Client: I have a nanobody aimed at a GNAT family acetyltransferase from Abiotrophia. How does it sit?

Target: MTITFREITSDNYSQVLNLKITPEQEAAKFVSPVVRSLADAWFYREEGITYPKAIYSDEDLVGFIMYELDPEEQHVFVWRFLIDQAFQGRGYGRQTIEAVVEMAKQQTQMTKVVADYVDGNEPMKKILLGLGFEETGFDQAINEHIMVYQL

Starting nanobody: QVQLQESGGGLVQAGGSLRLSCAASGNTYGIRYEGWYRQAPGKERELVAGIFRHGSTNYADSVKGRFTISRDNAKNTVYLQMNSLKPEDTAVYYCAVFPRGSFYAGGDPDYWGQGTQVTVSS

Structure prediction before any mutation:
Amino acid sequence: MTITFREITSDNYSQVLNLKITPEQEAAKFVSPVVRSLADAWFYREEGITYPKAIYSDEDLVGFIMYELDPEEQHVFVWRFLIDQAFQGRGYGRQTIEAVVEMAKQQTQMTKVVADYVDGNEPMKKILLGLGFEETGFDQAINEHIMVYQL
Amino acid sequence: QVQLQESGGGLVQAGGSLRLSCAASGNTYGIRYEGWYRQAPGKERELVAGIFRHGSTNYADSVKGRFTISRDNAKNTVYLQMNSLKPEDTAVYYCAVFPRGSFYAGGDPDYWGQGTQVTVSS
């Protein structure tokens, strides 16, 4: 099976907006809802570096990712990322971050992939550590660990 | 964690000018939008001006043409030049940033400075 990032179009828009993490993950505030992430993409749109995408495993819509390709910071930044609760526990989260790292290797000016996670998000922590990301900081105001993969 | 320090407030007569500064220190990673906000006594905090890293700006209608926001990237400092000041500009002025986190609980910036008082006398 292959993870792909697809545009959000009239064919998948409603399904993308309805992607849900578990009630426990919602209560823990691990990731903003898709509608909030799309609003943020619109807000920063003039920078031209923010890419909200649907995550597919083959033809199944399994999640949402919003990443930045930032030439000034020379990083690929995983800003928002979730796998729908119905598809969790199947390795899609790890495969998605692997796909981001591979995409980043194709970017000639990028030096790193950055991903942050809310303190207590153990599944995301395990994925990032297992793929070779290292913690470089903690942002106390938003309660998030900053993880970097050097390219 | 970002730390924001405002300076440049004070007492000024109507028609006068002030320049506010907001110096950012600490972990400034990912600061892409900075805003100046103000809060007058008994009022809600309101956006005055904002600036994106790429240079685009936005302003409250009440200050357009009188206030100018700018940024010095070498100093990690954002400025608010306030001209033609009016008594209704009297407020505590705060700078604030929108950090980019995985979760964003509200519409308001997460990092605020301590504020600087601007008082415009008639």

Consultant: The structures and every change in binding here are predictions, not measurements. Numbering is sequential along each chain. The binder's CDR1 and CDR2 meet the target's Phe43 and Tyr44 and an acidic patch including Glu47, Asp70 and Glu72. CDR3 runs past the target's Trp79 and Arg80 to Ser32 and Glu144.

Client: Predict the direction in which F103H shifts affinity.

Consultant: Downward; affinity likely drops. The binder's Phe103, in CDR3, rests against the target's Lys29, Val31 and Ser32. Smaller, more polar histidine may fill that spot poorly, but the modelled pose is too uncertain to tell.

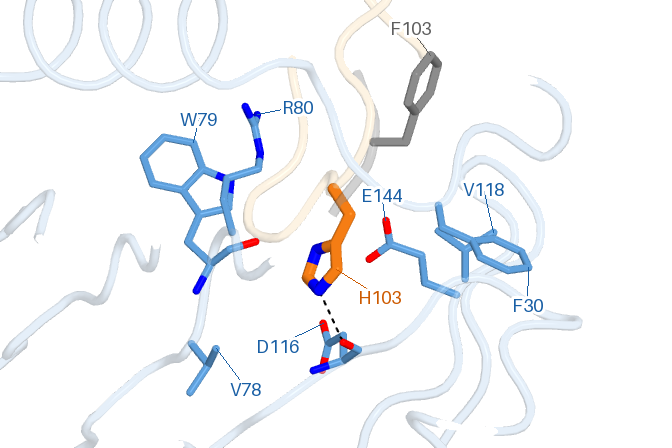
F103H, with the old side chain gray, the new one orange and target residues, including Phe30, Val118 and Glu144, blue. In every panel, a dashed line is a polar contact in that particular model; a bond that most other predictions lack is treated as absent in the text.

Client: Are F52T and S102P together bad news for binding?

Consultant: Yes, predicted binding suffers, and no reliable pose emerges. The binder's Phe52 lies against the target's Phe43 and Tyr44, while its Ser102 pairs backbone to backbone with the target's Ser32. Threonine lacks the ring and proline the backbone NH, so either could be responsible.

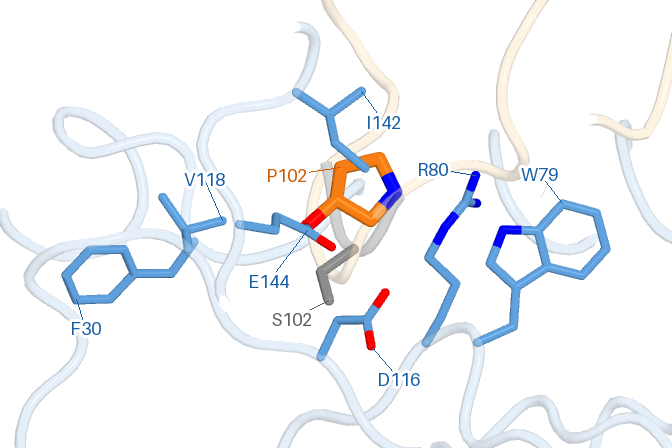
S102P near the target's Trp79, Arg80 and Glu144.

Client: Should I expect Y29P with R53I to leave binding intact, or change it?

Consultant: Expect a large change for the worse. The binder's Tyr29 touches the target's His75, Phe77 and Val114, and its Arg53 forms salt bridges with Asp70 and Glu72. Isoleucine cannot pair with those acids, but the edits come together and the pose is unreliable, so the cause stays open.

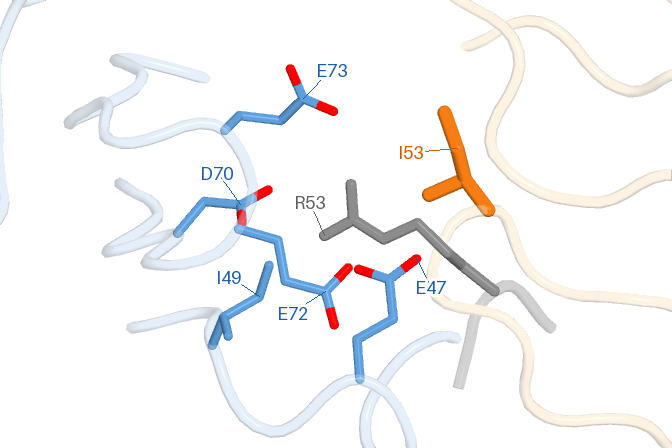
R53I beside the target's Glu47, Asp70 and Glu72.

Client: Would A105G compromise the binder's hold?

Consultant: Unlikely; the predicted hold tightens, making this the best design so far. The binder's Ala105 has no lasting contact, and glycine only grazes the target's Arg36 and Asp40. Its flexibility may let CDR3 resettle: the binder's Gly106 gains a backbone hydrogen bond to the target's Tyr44, and its Tyr104 trades Ser32 and Arg36 for Ile142.

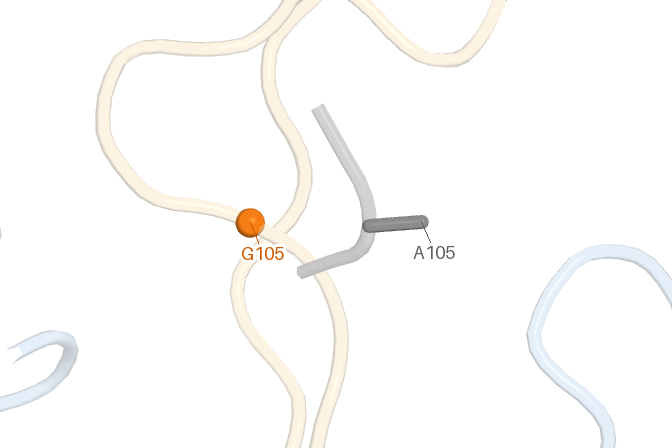
A105G, with the old binder laid onto the new pose and no target residue close enough to draw.

Client: Keeping that, which way does S102A move affinity?

Consultant: Downward; affinity likely falls. Alanine keeps the binder's backbone bonds to the target's Ser32, Arg80 and Glu144. It loses the hydroxyl's bonds to Glu144 and the Asp116 backbone, which probably explains the cost.

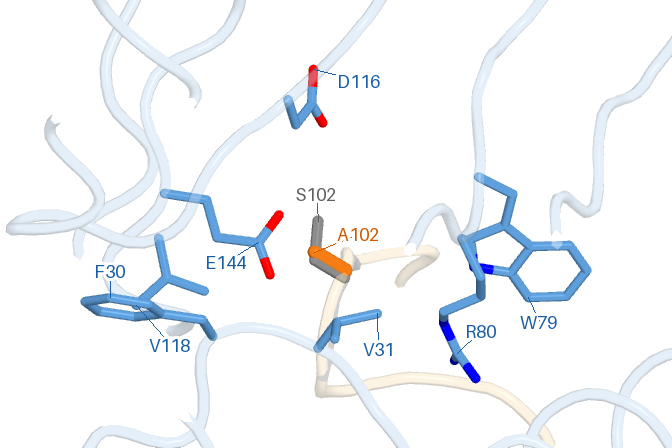
S102A among the target's Arg80, Asp116 and Glu144.

Client: Is D108P bad news?

Consultant: Yes, predicted binding suffers badly. The binder's Asp108 forms a salt bridge with the target's Arg36, and proline makes no steady contact. The binder's new contacts at Tyr104 and Gly106 also vanish, suggesting that proline disturbs the loop besides removing a charge.

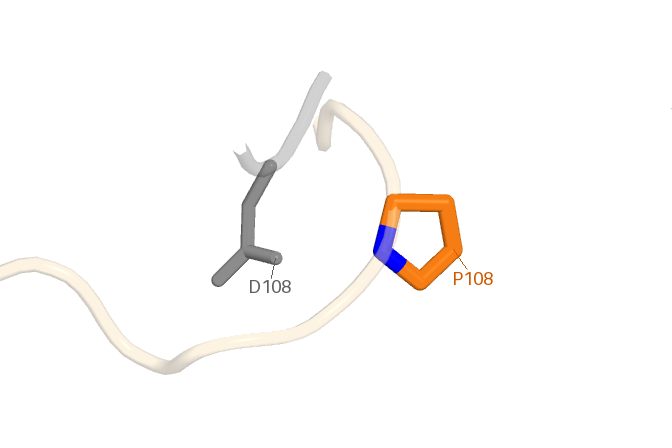
D108P, with the old binder laid onto the new pose and no target residue near enough to show.

Client: Should I expect G106I to change binding?

Consultant: Yes, expect a large change for the better; this becomes the best design so far. The binder's Gly106 offers only a backbone bond to the target's Tyr44. Isoleucine bonds through its backbone to Arg36 instead and settles against Phe43 and Tyr44, and covering those rings plausibly drives the gain. Meanwhile, the binder's Ser102 loses its side-chain bond to the target's Glu144.

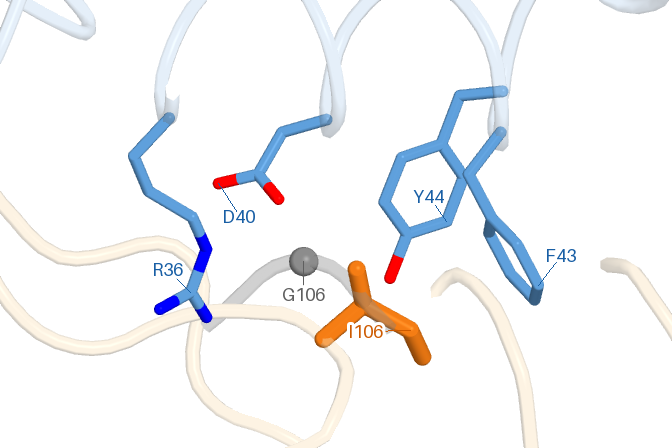
G106I beside the target's Arg36, Asp40, Phe43 and Tyr44.

Client: With Ile106 in place, would R32G compromise the hold?

Consultant: Yes, it likely would. The binder's Arg32, in CDR1, leans on the target's Tyr44 and forms salt bridges with Glu47, Glu68 and Asp70. Glycine gives up both reach and charge, and the binder's Arg53 also loses the target's Glu72.

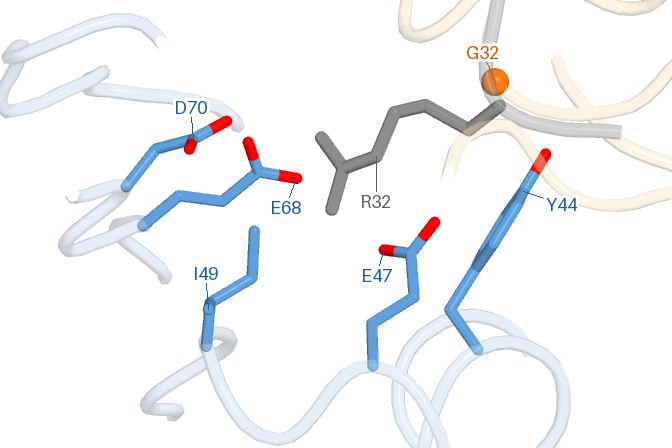
R32G near the target's Tyr44, Glu47, Glu68 and Asp70.

Client: Predict the direction for Y111T.

Consultant: Neither direction; affinity is likely about the same, so Tyr111 stays. That binder residue hydrogen-bonds to the target's Asp139 and touches Ala141. Threonine keeps neither contact, suggesting they contribute little.

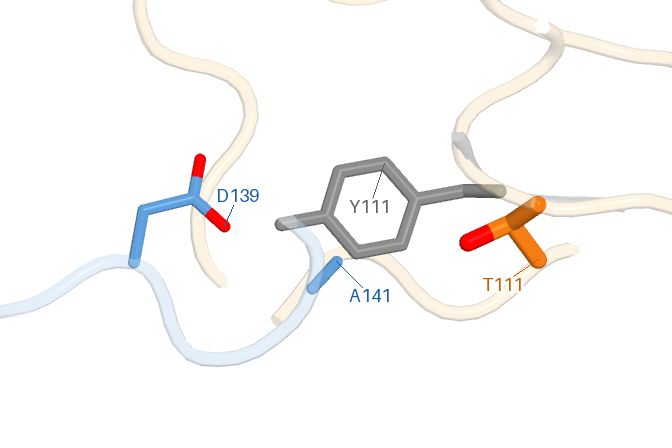
Y111T by the target's Asp139 and Ala141.

Client: Is S102A bad news in this background?

Consultant: No, the prediction is neutral, and serine stays. The binder's Ser102 now holds the target through backbone bonds alone, and alanine preserves them. With the hydroxyl no longer engaged, removing it apparently costs little.

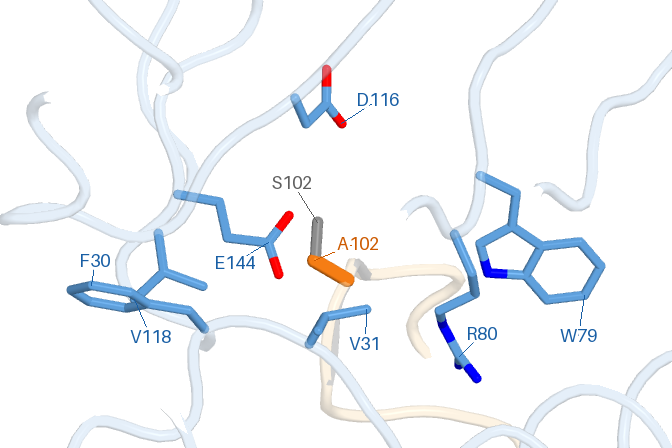
S102A near the target's Trp79, Arg80 and Glu144.

Client: Should I expect Y29V with D110G to leave binding intact?

Consultant: Expect a change for the better, giving a new best design so far. At binder position 29, tyrosine's contact with the target's His75 gives way to valine's with Glu73. The binder's Asp110 sits near the target's Asp139, so glycine may relieve repulsion between the acids. Neither edit appears alone, so the credit cannot be assigned.

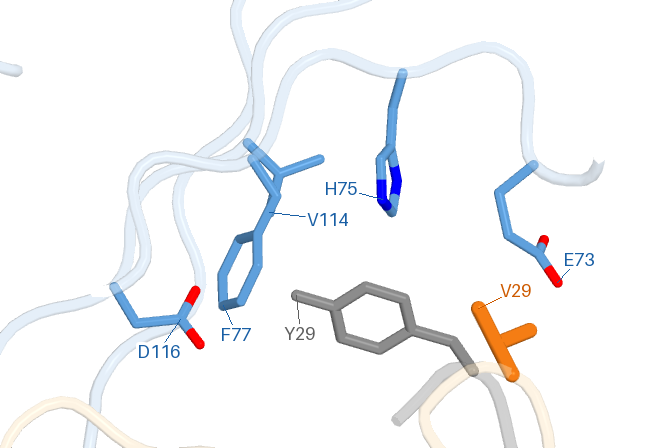
Y29V near the target's Glu73, His75 and Phe77.

Client: With both carried forward, would S102A compromise the hold?

Consultant: Unlikely; the predicted hold stays much the same, and the edit is not kept. Serine and alanine again make the same backbone bonds to the target's Ser32, Arg80 and Glu144.

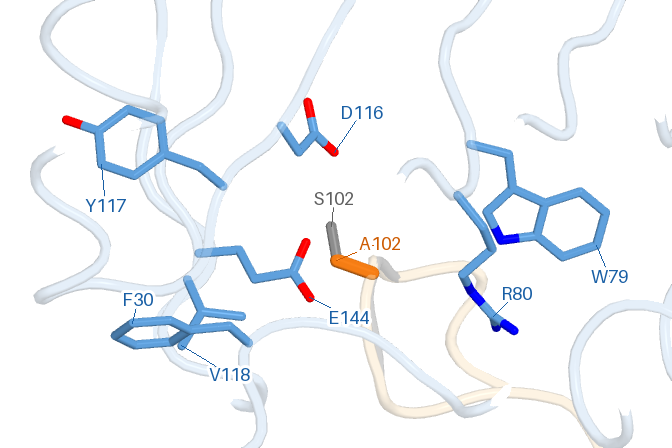
S102A amid the target's Arg80, Asp116 and Glu144.

Client: Which way does R100E shift affinity?

Consultant: Downward; affinity likely drops sharply. The binder's Arg100 lies against the target's Tyr44 and Trp79 and forms a salt bridge with Glu68. Glutamate would presumably repel that acid, though no dependable pose emerges to show it.

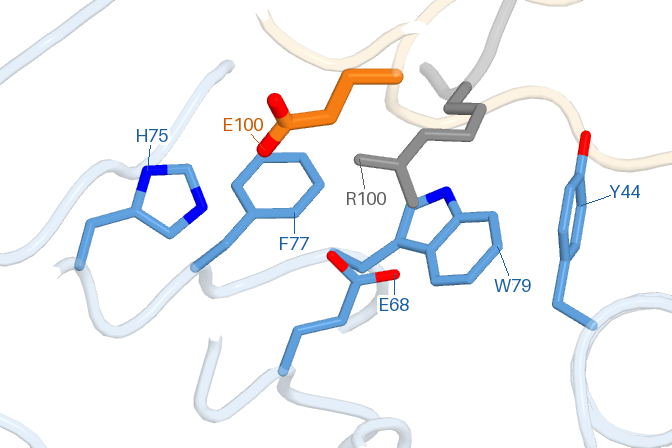
R100E laid onto the earlier design's pose, near the target's Tyr44, Glu68 and Trp79.

Client: Are R100K and Y104D together bad news?

Consultant: Yes, predicted binding suffers. The binder's Lys100 keeps the bridge to the target's Glu68 and adds one to Glu47, but loses the backbone bond to Trp79. At binder position 104, aspartate gives up tyrosine's hydrogen bond to the target's Lys29 and most of its contact with Ile142. Either edit could carry the cost.

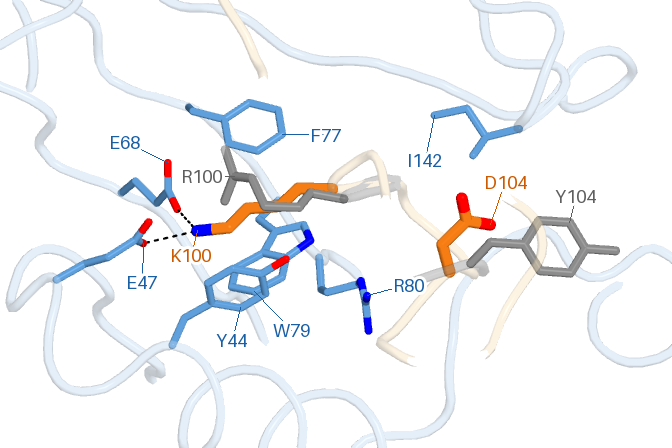
R100K and Y104D with the target's Glu47, Glu68, Trp79 and Ile142.

Client: Should I expect F52L with S102D to change binding?

Consultant: Yes, expect a change for the worse. The binder's Leu52 still touches the target's Tyr44 but loses Phe43. Its Asp102 keeps the backbone bonds yet puts a negative charge beside the target's Glu144. Both are plausible causes.

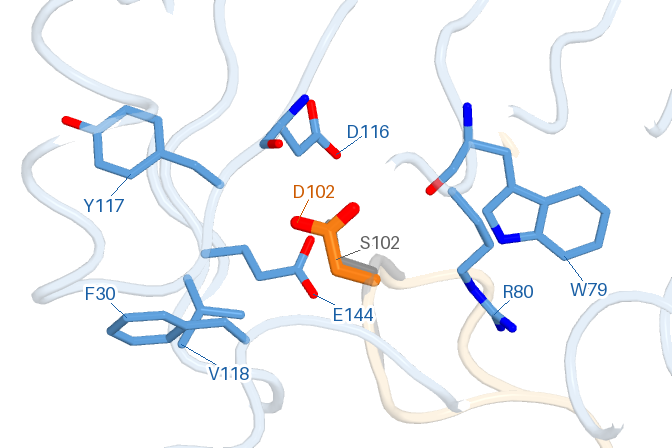
S102D by the target's Arg80, Asp116 and Glu144.

Client: Would Y111Q compromise the hold?

Consultant: Unlikely; the hold probably stays about the same, so tyrosine remains. Glutamine loses the bond to the target's Asp139 and only brushes Ala141, while the binder's Ser102 regains its side-chain bond to Glu144. As with threonine, position 111 looks tolerant.

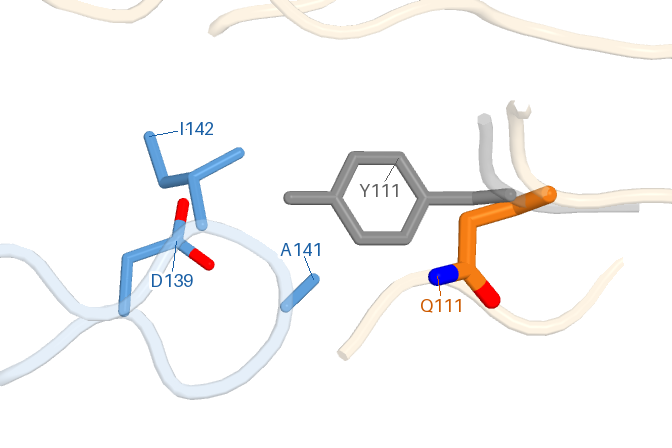
Y111Q near the target's Asp139, Ala141 and Ile142.

Client: Which design comes out best overall?

Consultant: The one carrying Y29V, A105G, G106I and D110G. It is predicted to bind far better than the start, with a confidently modelled interface.

Its sequence: QVQLQESGGGLVQAGGSLRLSCAASGNTVGIRYEGWYRQAPGKERELVAGIFRHGSTNYADSVKGRFTISRDNAKNTVYLQMNSLKPEDTAVYYCAVFPRGSFYGIGDPGYWGQGTQVTVSS

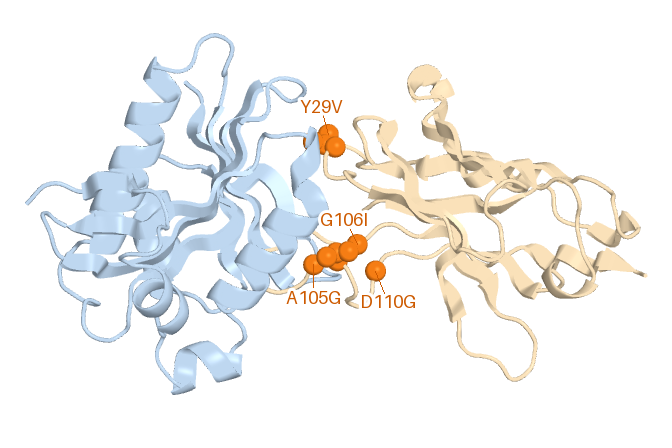
The final complex, with the target pale blue, the binder pale orange and side chains that differ from the start as orange spheres.

Client: So what does this target want from a binder?

Consultant: The predictions favor charge matching: arginines at binder positions 32 and 100 facing the target's acidic patch around Glu68, and Asp108 facing its Arg36. They favor hydrophobic cover for the target's Phe43 and Tyr44, notably from Ile106, along with phenylalanine at binder position 103 and glycine at 105. The binder's Phe52, Arg53 and Tyr104 look worth keeping, though each changes only alongside another edit.

Binder position 102 works through its backbone, accepting serine or, once Ile106 is present, alanine. Position 111 is forgiving. The predictions argue against glutamate at 100, proline at 108 and stripping the side chain from 32. Less certainly, they suggest avoiding proline at 102 and acids next to the target's Glu144 or Asp139.